Side-chain swaps in a nanobody designed against GDP-mannose pyrophosphatase

The target was GDP-mannose pyrophosphatase from a Gammaproteobacteria bacterium.

Target sequence: MLMDVVHHPGGAAVVTLDEQQRVCLLRQYRGVMDEWLWELPAGKIDHQEPPLDTARRELQEEAGVTARQWLELGLSLSSPGVFSEKVWLYLAQELQPCAQQPEEYEIFERHWIEFEEALGWAKSGKINDAKTVVGLFRAASCL

Starting nanobody, numbered sequentially along the chain: QVQLQESGGGLVQAGGSLRLSCAASGNTFSGFSYGWYRQAPGKEREFVAAIAFNGDTDYADSVKGRFTISRDNAKNTVYLQMNSLKPEDTAVYYCASLYTGYWGQGTQVTVSS

Modelled complex:
Amino acid sequence: MLMDVVHHPGGAAVVTLDEQQRVCLLRQYRGVMDEWLWELPAGKIDHQEPPLDTARRELQEEAGVTARQWLELGLSLSSPGVFSEKVWLYLAQELQPCAQQPEEYEIFERHWIEFEEALGWAKSGKINDAKTVVGLFRAASCL
Amino acid sequence: QVQLQESGGGLVQAGGSLRLSCAASGNTFSGFSYGWYRQAPGKEREFVAAIAFNGDTDYADSVKGRFTISRDNAKNTVYLQMNSLKPEDTAVYYCASLYTGYWGQGTQVTVSS
Repeated sequence: MLMDVVHHPGGAAVVTLDEQQRVCLLRQYRGVMDEWLWELPAGKIDHQEPPLDTARRELQEEAGVTARQWLELGLSLSSPGVFSEKVWLYLAQELQPCAQQPEEYEIFERHWIEFEEALGWAKSGKINDAKTVVGLFRAASCL
Repeated sequence: QVQLQESGGGLVQAGGSLRLSCAASGNTFSGFSYGWYRQAPGKEREFVAAIAFNGDTDYADSVKGRFTISRDNAKNTVYLQMNSLKPEDTAVYYCASLYTGYWGQGTQVTVSS
């Protein structure tokens, strides 16, 4: 069987937890899937930058906050048999409002969901995006 | 942003000891794992030791029993205690934050016979 390989520069995703124990999830339309998906704030690594820099940028752009505390949640390989994407996962806490708000309303809905409810969605399959499921469960192991 | 700065390198006689320090600037040190790597002239960079955010450690076989990695979260600093040094330990030693992509600039260790 011939396997196709899809190359990817890598990405970073952030479990973003506020003081009310809510996590930021994005409701995004994904054309490839023709579905709206629940996803963590995330983005592609640009120009071989450190993955944490990607995570910080994406947190500001997509969740509208910065964080004073970060914890590594490790690496997730999306589909290593056919896809070279590595996703670096982080937990971000001690949030502060961002002075700059990117164009967040044009491509997704931002939701702050109670963490235990979001984890329940990951358990039940309401959340199907792999990096989001992995991130939520790994964050739960640290809390 | 995190910056890593190594110090404590130098010239030491074989059998001697040296302690390297890696100071991290920033307020997120305690949530990350760190490691030491080294590169001798003409050779590839190799793993030396790592310490996870929870304190678990790992070592290259070539340094087990001689080197000890530790961390001080209050000082945002990672240490590498190097005992029983050998000429083959001569290299530039780099501190790295394993899952963030940040590296230090390196510090030279030279072990004379």

All structures and outcomes were computed predictions, and none was checked by experiment.

The first candidate carried Gly101Ile in the binder's CDR3, where glycine had only grazed target Pro50 and Pro51. It underperformed the starting design in silico. No reliable binding pose emerged, possibly because a branched side chain crowded the site or restricted the loop.

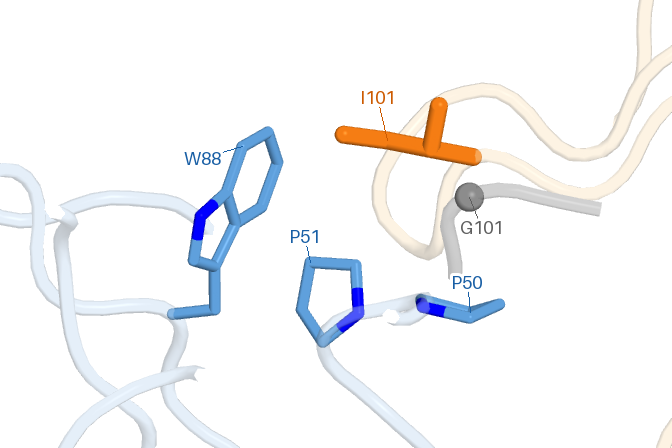
Gly101Ile laid onto the earlier design's pose near target Pro50, Pro51 and Trp88, with the old side chain gray, the new one orange and target residues blue. Here and below, any dashes link polar atoms that lie close in one sampled model; the description keeps to bonds found in a majority of the models.

Gly26Glu changed a CDR1 residue that had no steady contact with the target. This candidate outperformed the starting design in silico and became the best design so far. Glu26 formed no steady contact in this model either, so the contacts left the gain unexplained.

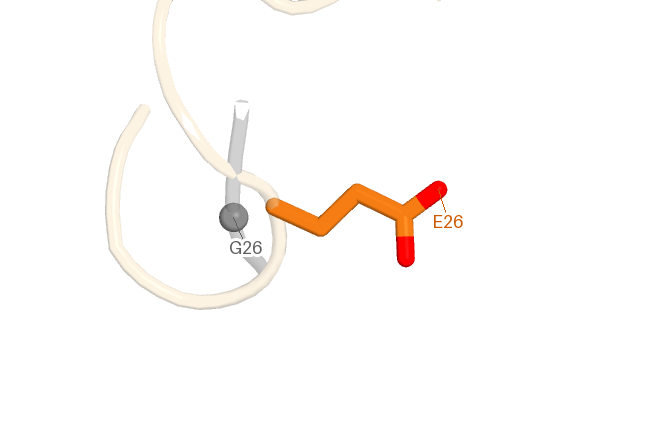
Gly26Glu, with no target residue close enough to be drawn.

Ser33Asn replaced a CDR1 serine that hydrogen-bonded to target Glu72 through both backbone and side chain. The candidate underperformed the best design so far by a wide margin in silico. Its pose was uncertain, suggesting that the longer amide could not reproduce the geometry of serine's small hydroxyl.

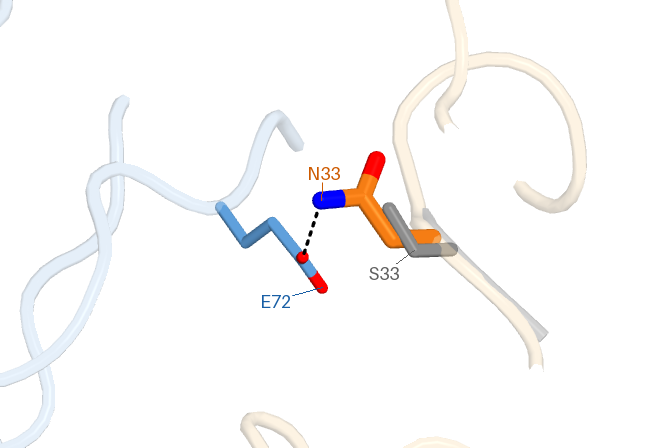
Ser33Asn beside target Glu72.

Gly101Tyr returned to the CDR3 glycine at the edge of target Pro50 and Pro51. In silico, it underperformed heavily. Like isoleucine, tyrosine gave no dependable pose, so the position probably needed glycine's small size or backbone freedom.

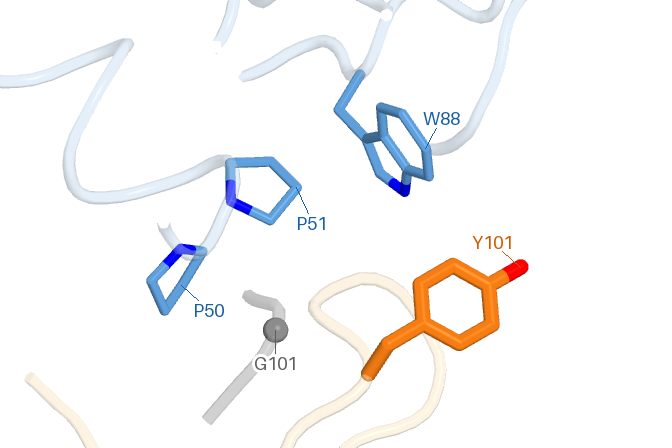
Gly101Tyr near target Pro50, Pro51 and Trp88.

Tyr102Arg altered a CDR3 residue that lay against target Pro50, Leu52 and Asp53 and hydrogen-bonded to Asp53. This swap underperformed in silico. Arg102 formed a salt bridge with Asp53, while binder Tyr99 gained packing on target Tyr90 and a hydrogen bond to the Leu75 backbone. However, the ring's packing disappeared, as did the backbone hydrogen bond between binder Thr100 and target Leu52. The charge pair apparently did not repay those losses.

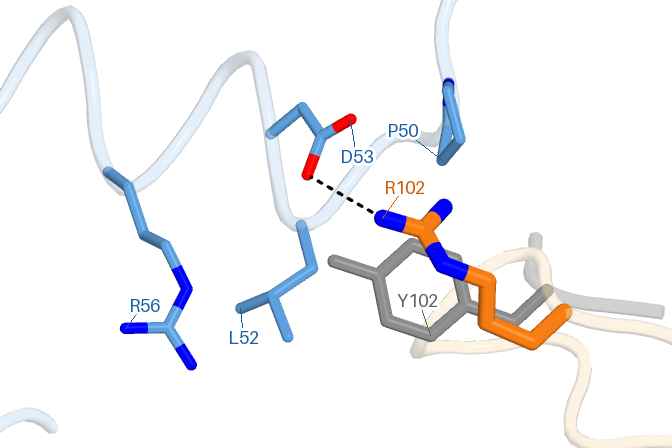
Tyr102Arg with target Pro50, Leu52, Asp53 and Arg56.

The next candidate introduced Gly31Pro in CDR1, where glycine made a backbone-to-backbone hydrogen bond with Glu72 on a target strand. It strongly underperformed in silico and could not be placed with confidence. The loop may have depended on a backbone shape that glycine adopts more easily than other residues.

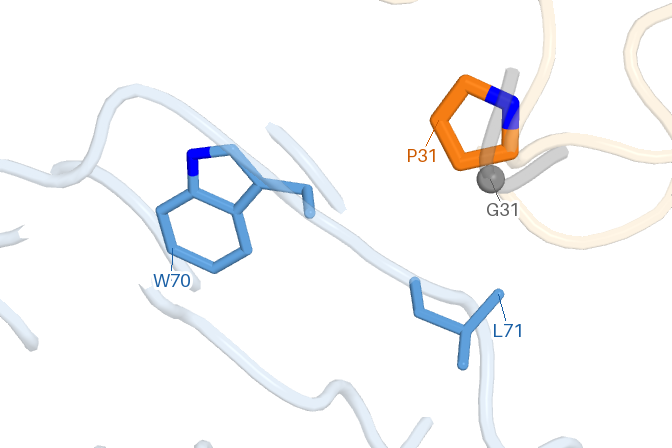
Gly31Pro near target Trp70 and Leu71.

Phe32Ile removed a CDR1 ring that packed against target Leu52, Trp70, Glu72 and Tyr90. The result underperformed the best design so far by a large margin in silico. No convincing pose remained. Isoleucine, though hydrophobic, probably lacked the reach and flat face to bridge the target's helix and strands.

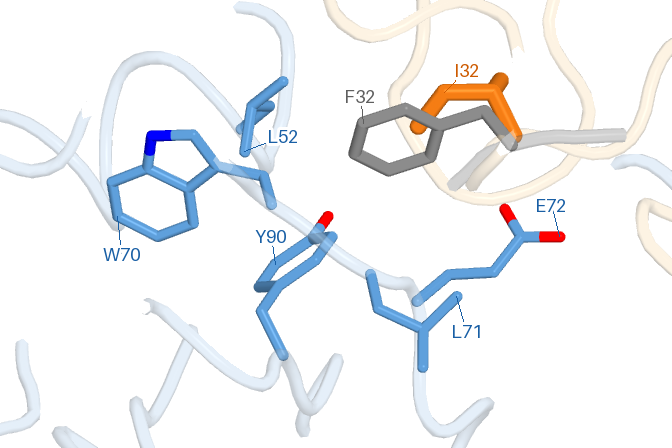
Phe32Ile among target Leu52, Trp70, Leu71, Glu72 and Tyr90.

Tyr102Gly deleted the binder side chain that covered target Pro50, Leu52 and Asp53 and hydrogen-bonded to the last of these. The candidate underperformed severely in silico. The model settled on no reliable pose, consistent with the tyrosine having anchored this end of CDR3.

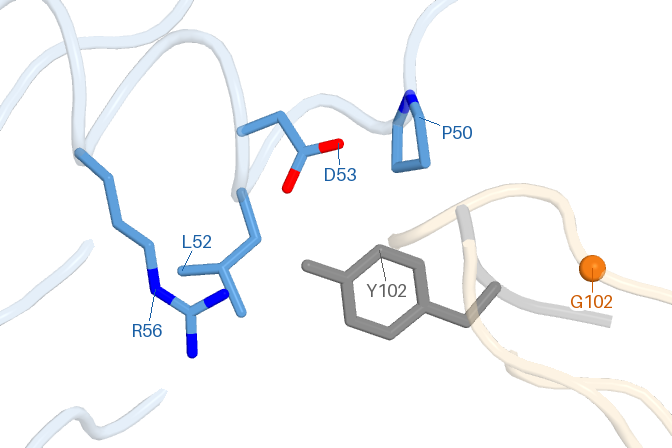
Tyr102Gly with target Pro50, Leu52, Asp53 and Arg56.

In CDR2, Phe53Ile exchanged a ring that rested on target Leu71 and Glu72 for a smaller, branched side chain. It outperformed the best design so far in silico and was carried forward with Glu26. Ile53 packed on Glu72 alone. A compact group may have fitted this strand more comfortably, although the reduced contact did not itself explain the gain.

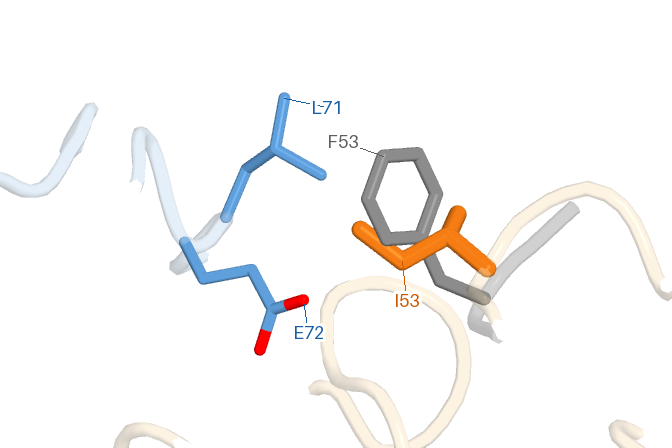
Phe53Ile beside target Leu71 and Glu72.

Gly31Leu revisited the CDR1 glycine whose backbone bonded to that of target Glu72. In silico, the candidate underperformed by a wide margin, with no trustworthy pose. Leucine retains the backbone NH that proline lacks, so the two results together pointed to limited room or a need for glycine's flexibility.

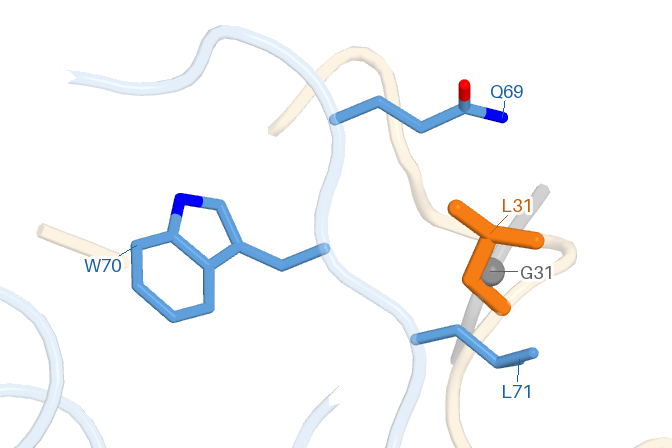
Gly31Leu near target Gln69, Trp70 and Leu71.

Tyr99Met changed a CDR3 residue that packed on target Glu72, Gly74 and Trp88 and hydrogen-bonded through its backbone to Tyr90. This candidate outperformed the best design so far in silico and took its place. Met99 kept all those contacts and added packing on Tyr90, although binder Thr28 lost a contact with target Gln69. The flexible, nonpolar chain probably followed the strand surface more closely than a rigid ring.

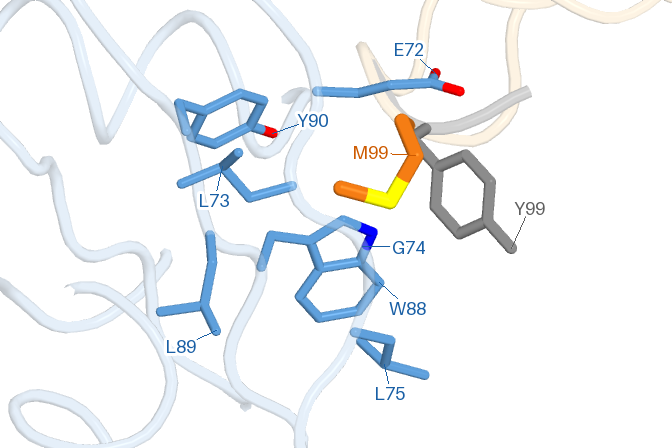
Tyr99Met among target residues including Glu72, Gly74, Trp88 and Tyr90.

Phe32Leu placed another aliphatic residue where the binder's ring contacted target Leu52, Trp70, Glu72 and Tyr90. It underperformed greatly in silico. The pose was again unresolved, suggesting that the site required aromatic size and shape as well as hydrophobicity.

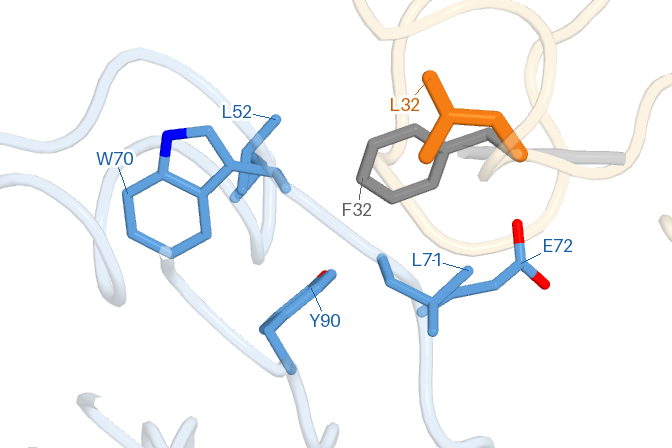
Phe32Leu among target Leu52, Trp70, Leu71, Glu72 and Tyr90.

Thr28Leu enlarged a CDR1 residue that leaned on target Trp70. The candidate roughly matched the best design so far in silico and was not kept. Leu28 only brushed target Leu52 and Arg56, and a salt bridge between binder Glu26 and target Arg56, present by then in the best design so far, was lost. Neither that bridge nor the threonine's packing therefore seemed essential.

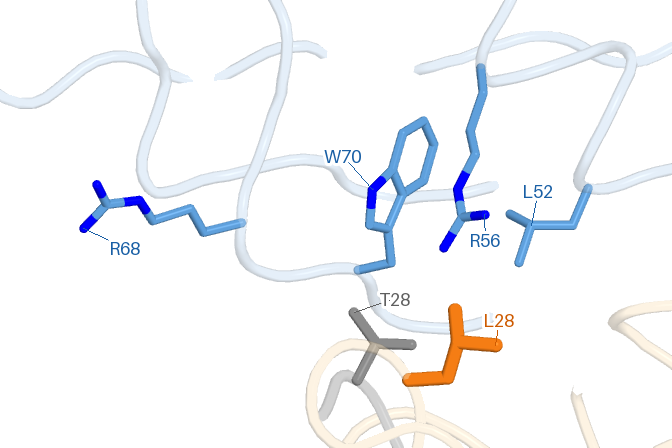
Thr28Leu near target Leu52, Arg56, Arg68 and Trp70.

Tyr102His put a smaller ring in place of the binder tyrosine that packed on target Pro50 and Leu52 and both touched and hydrogen-bonded to Asp53. In silico, it underperformed. His102 retained only the Pro50 contact. Together with arginine and glycine, this suggested that the position needed both broad packing and a polar tip able to reach Asp53.

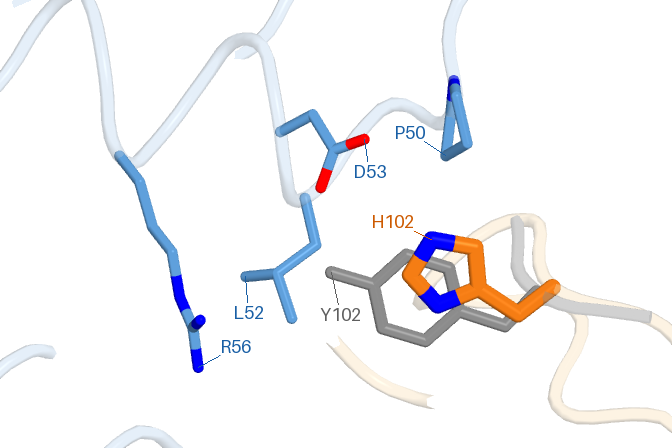
Tyr102His with target Pro50, Leu52, Asp53 and Arg56.

Thr100Arg replaced a CDR3 residue that packed on target Leu52 and shared a backbone hydrogen bond with it. The swap underperformed substantially in silico. Arg100 made only glancing contact with target Pro50, Pro51 and Leu52, the hydrogen bond was gone, and binder Tyr102 also lost its packing on Leu52. The long, charged side chain probably kept the loop from seating against this nonpolar start of the helix.

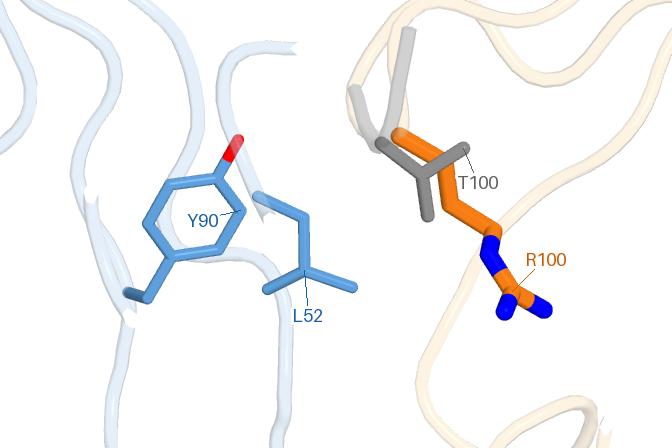
Thr100Arg near target Leu52 and Tyr90.

Phe32Ile was then repeated in the design containing Ile53 and Met99, where the ring still packed on target Leu52, Trp70, Glu72 and Tyr90. It again underperformed by a large margin in silico. This time a pose was obtained, in which Ile32 merely skimmed Glu72. Binder Ile53 gained contact with target Leu71, but binder Met99 lost its packing on Tyr90, suggesting that the ring had also supported neighbouring contacts.

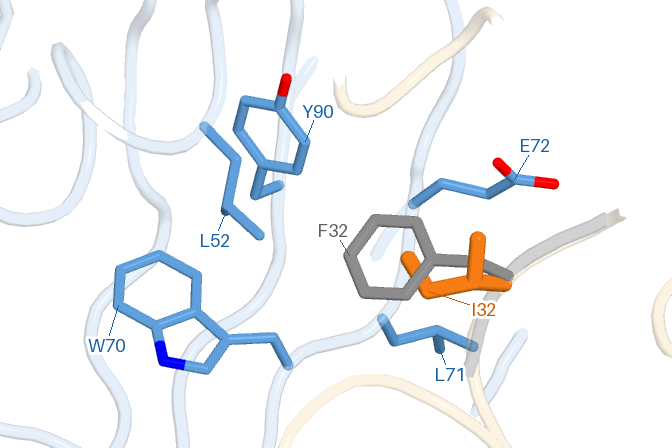
Phe32Ile among target Leu52, Trp70, Leu71, Glu72 and Tyr90.

Ser33Phe substituted a bulky ring for the binder serine that hydrogen-bonded to target Glu72. This candidate underperformed the best design so far dramatically in silico and yielded no credible pose. As with asparagine, the likely cause was a larger group displacing a closely fitted hydroxyl.

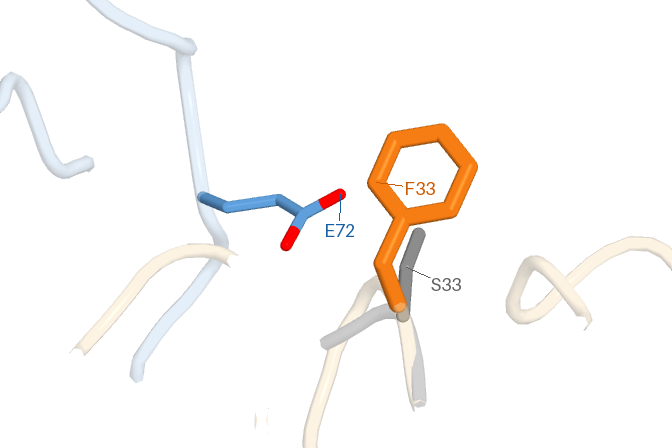
Ser33Phe laid onto the earlier design's pose beside target Glu72.

The best design overall combined Gly26Glu, Phe53Ile and Tyr99Met. It far outperformed the starting design in silico, and its predicted interface was moderately confident.

Final nanobody: QVQLQESGGGLVQAGGSLRLSCAASENTFSGFSYGWYRQAPGKEREFVAAIAINGDTDYADSVKGRFTISRDNAKNTVYLQMNSLKPEDTAVYYCASLMTGYWGQGTQVTVSS

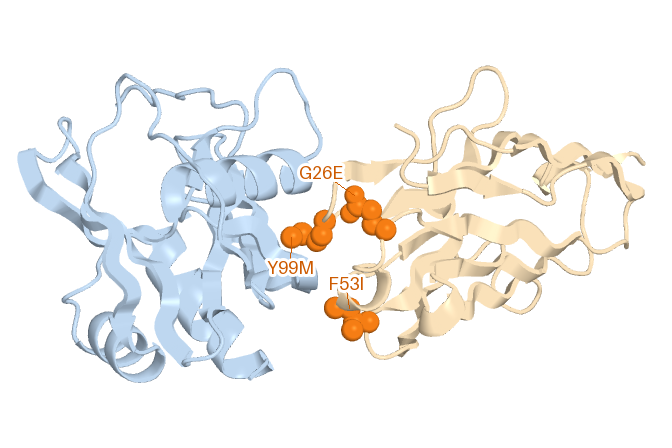
The final complex, with the target pale blue, the binder pale orange and side chains that differ from the start shown as orange spheres.

The predictions favored a binder that gripped the target strand around Glu72 and the helix around Leu52. On the strand side, they favored glycine at binder position 31 for backbone pairing, a small hydroxyl at 33 for Glu72, and phenylalanine at 32 to span Leu52, Trp70, Glu72 and Tyr90. Nonpolar, nonaromatic side chains were preferred to the original rings at binder positions 53 (isoleucine, against Glu72) and 99 (methionine, across Glu72, Gly74, Trp88 and Tyr90).

On the helix side, the predictions favored a compact threonine at binder position 100 against Leu52, glycine at 101, and tyrosine at 102 to cover Pro50 and Leu52 while bonding to Asp53. Glutamate was favored at 26, though its salt bridge to target Arg56 was inconsistent, and position 28 tolerated leucine. The predictions argued against adding bulk at binder positions 31, 33 and 101, removing the ring at 32, placing arginine at 100, or trading the tyrosine at 102 for a smaller residue or a salt bridge.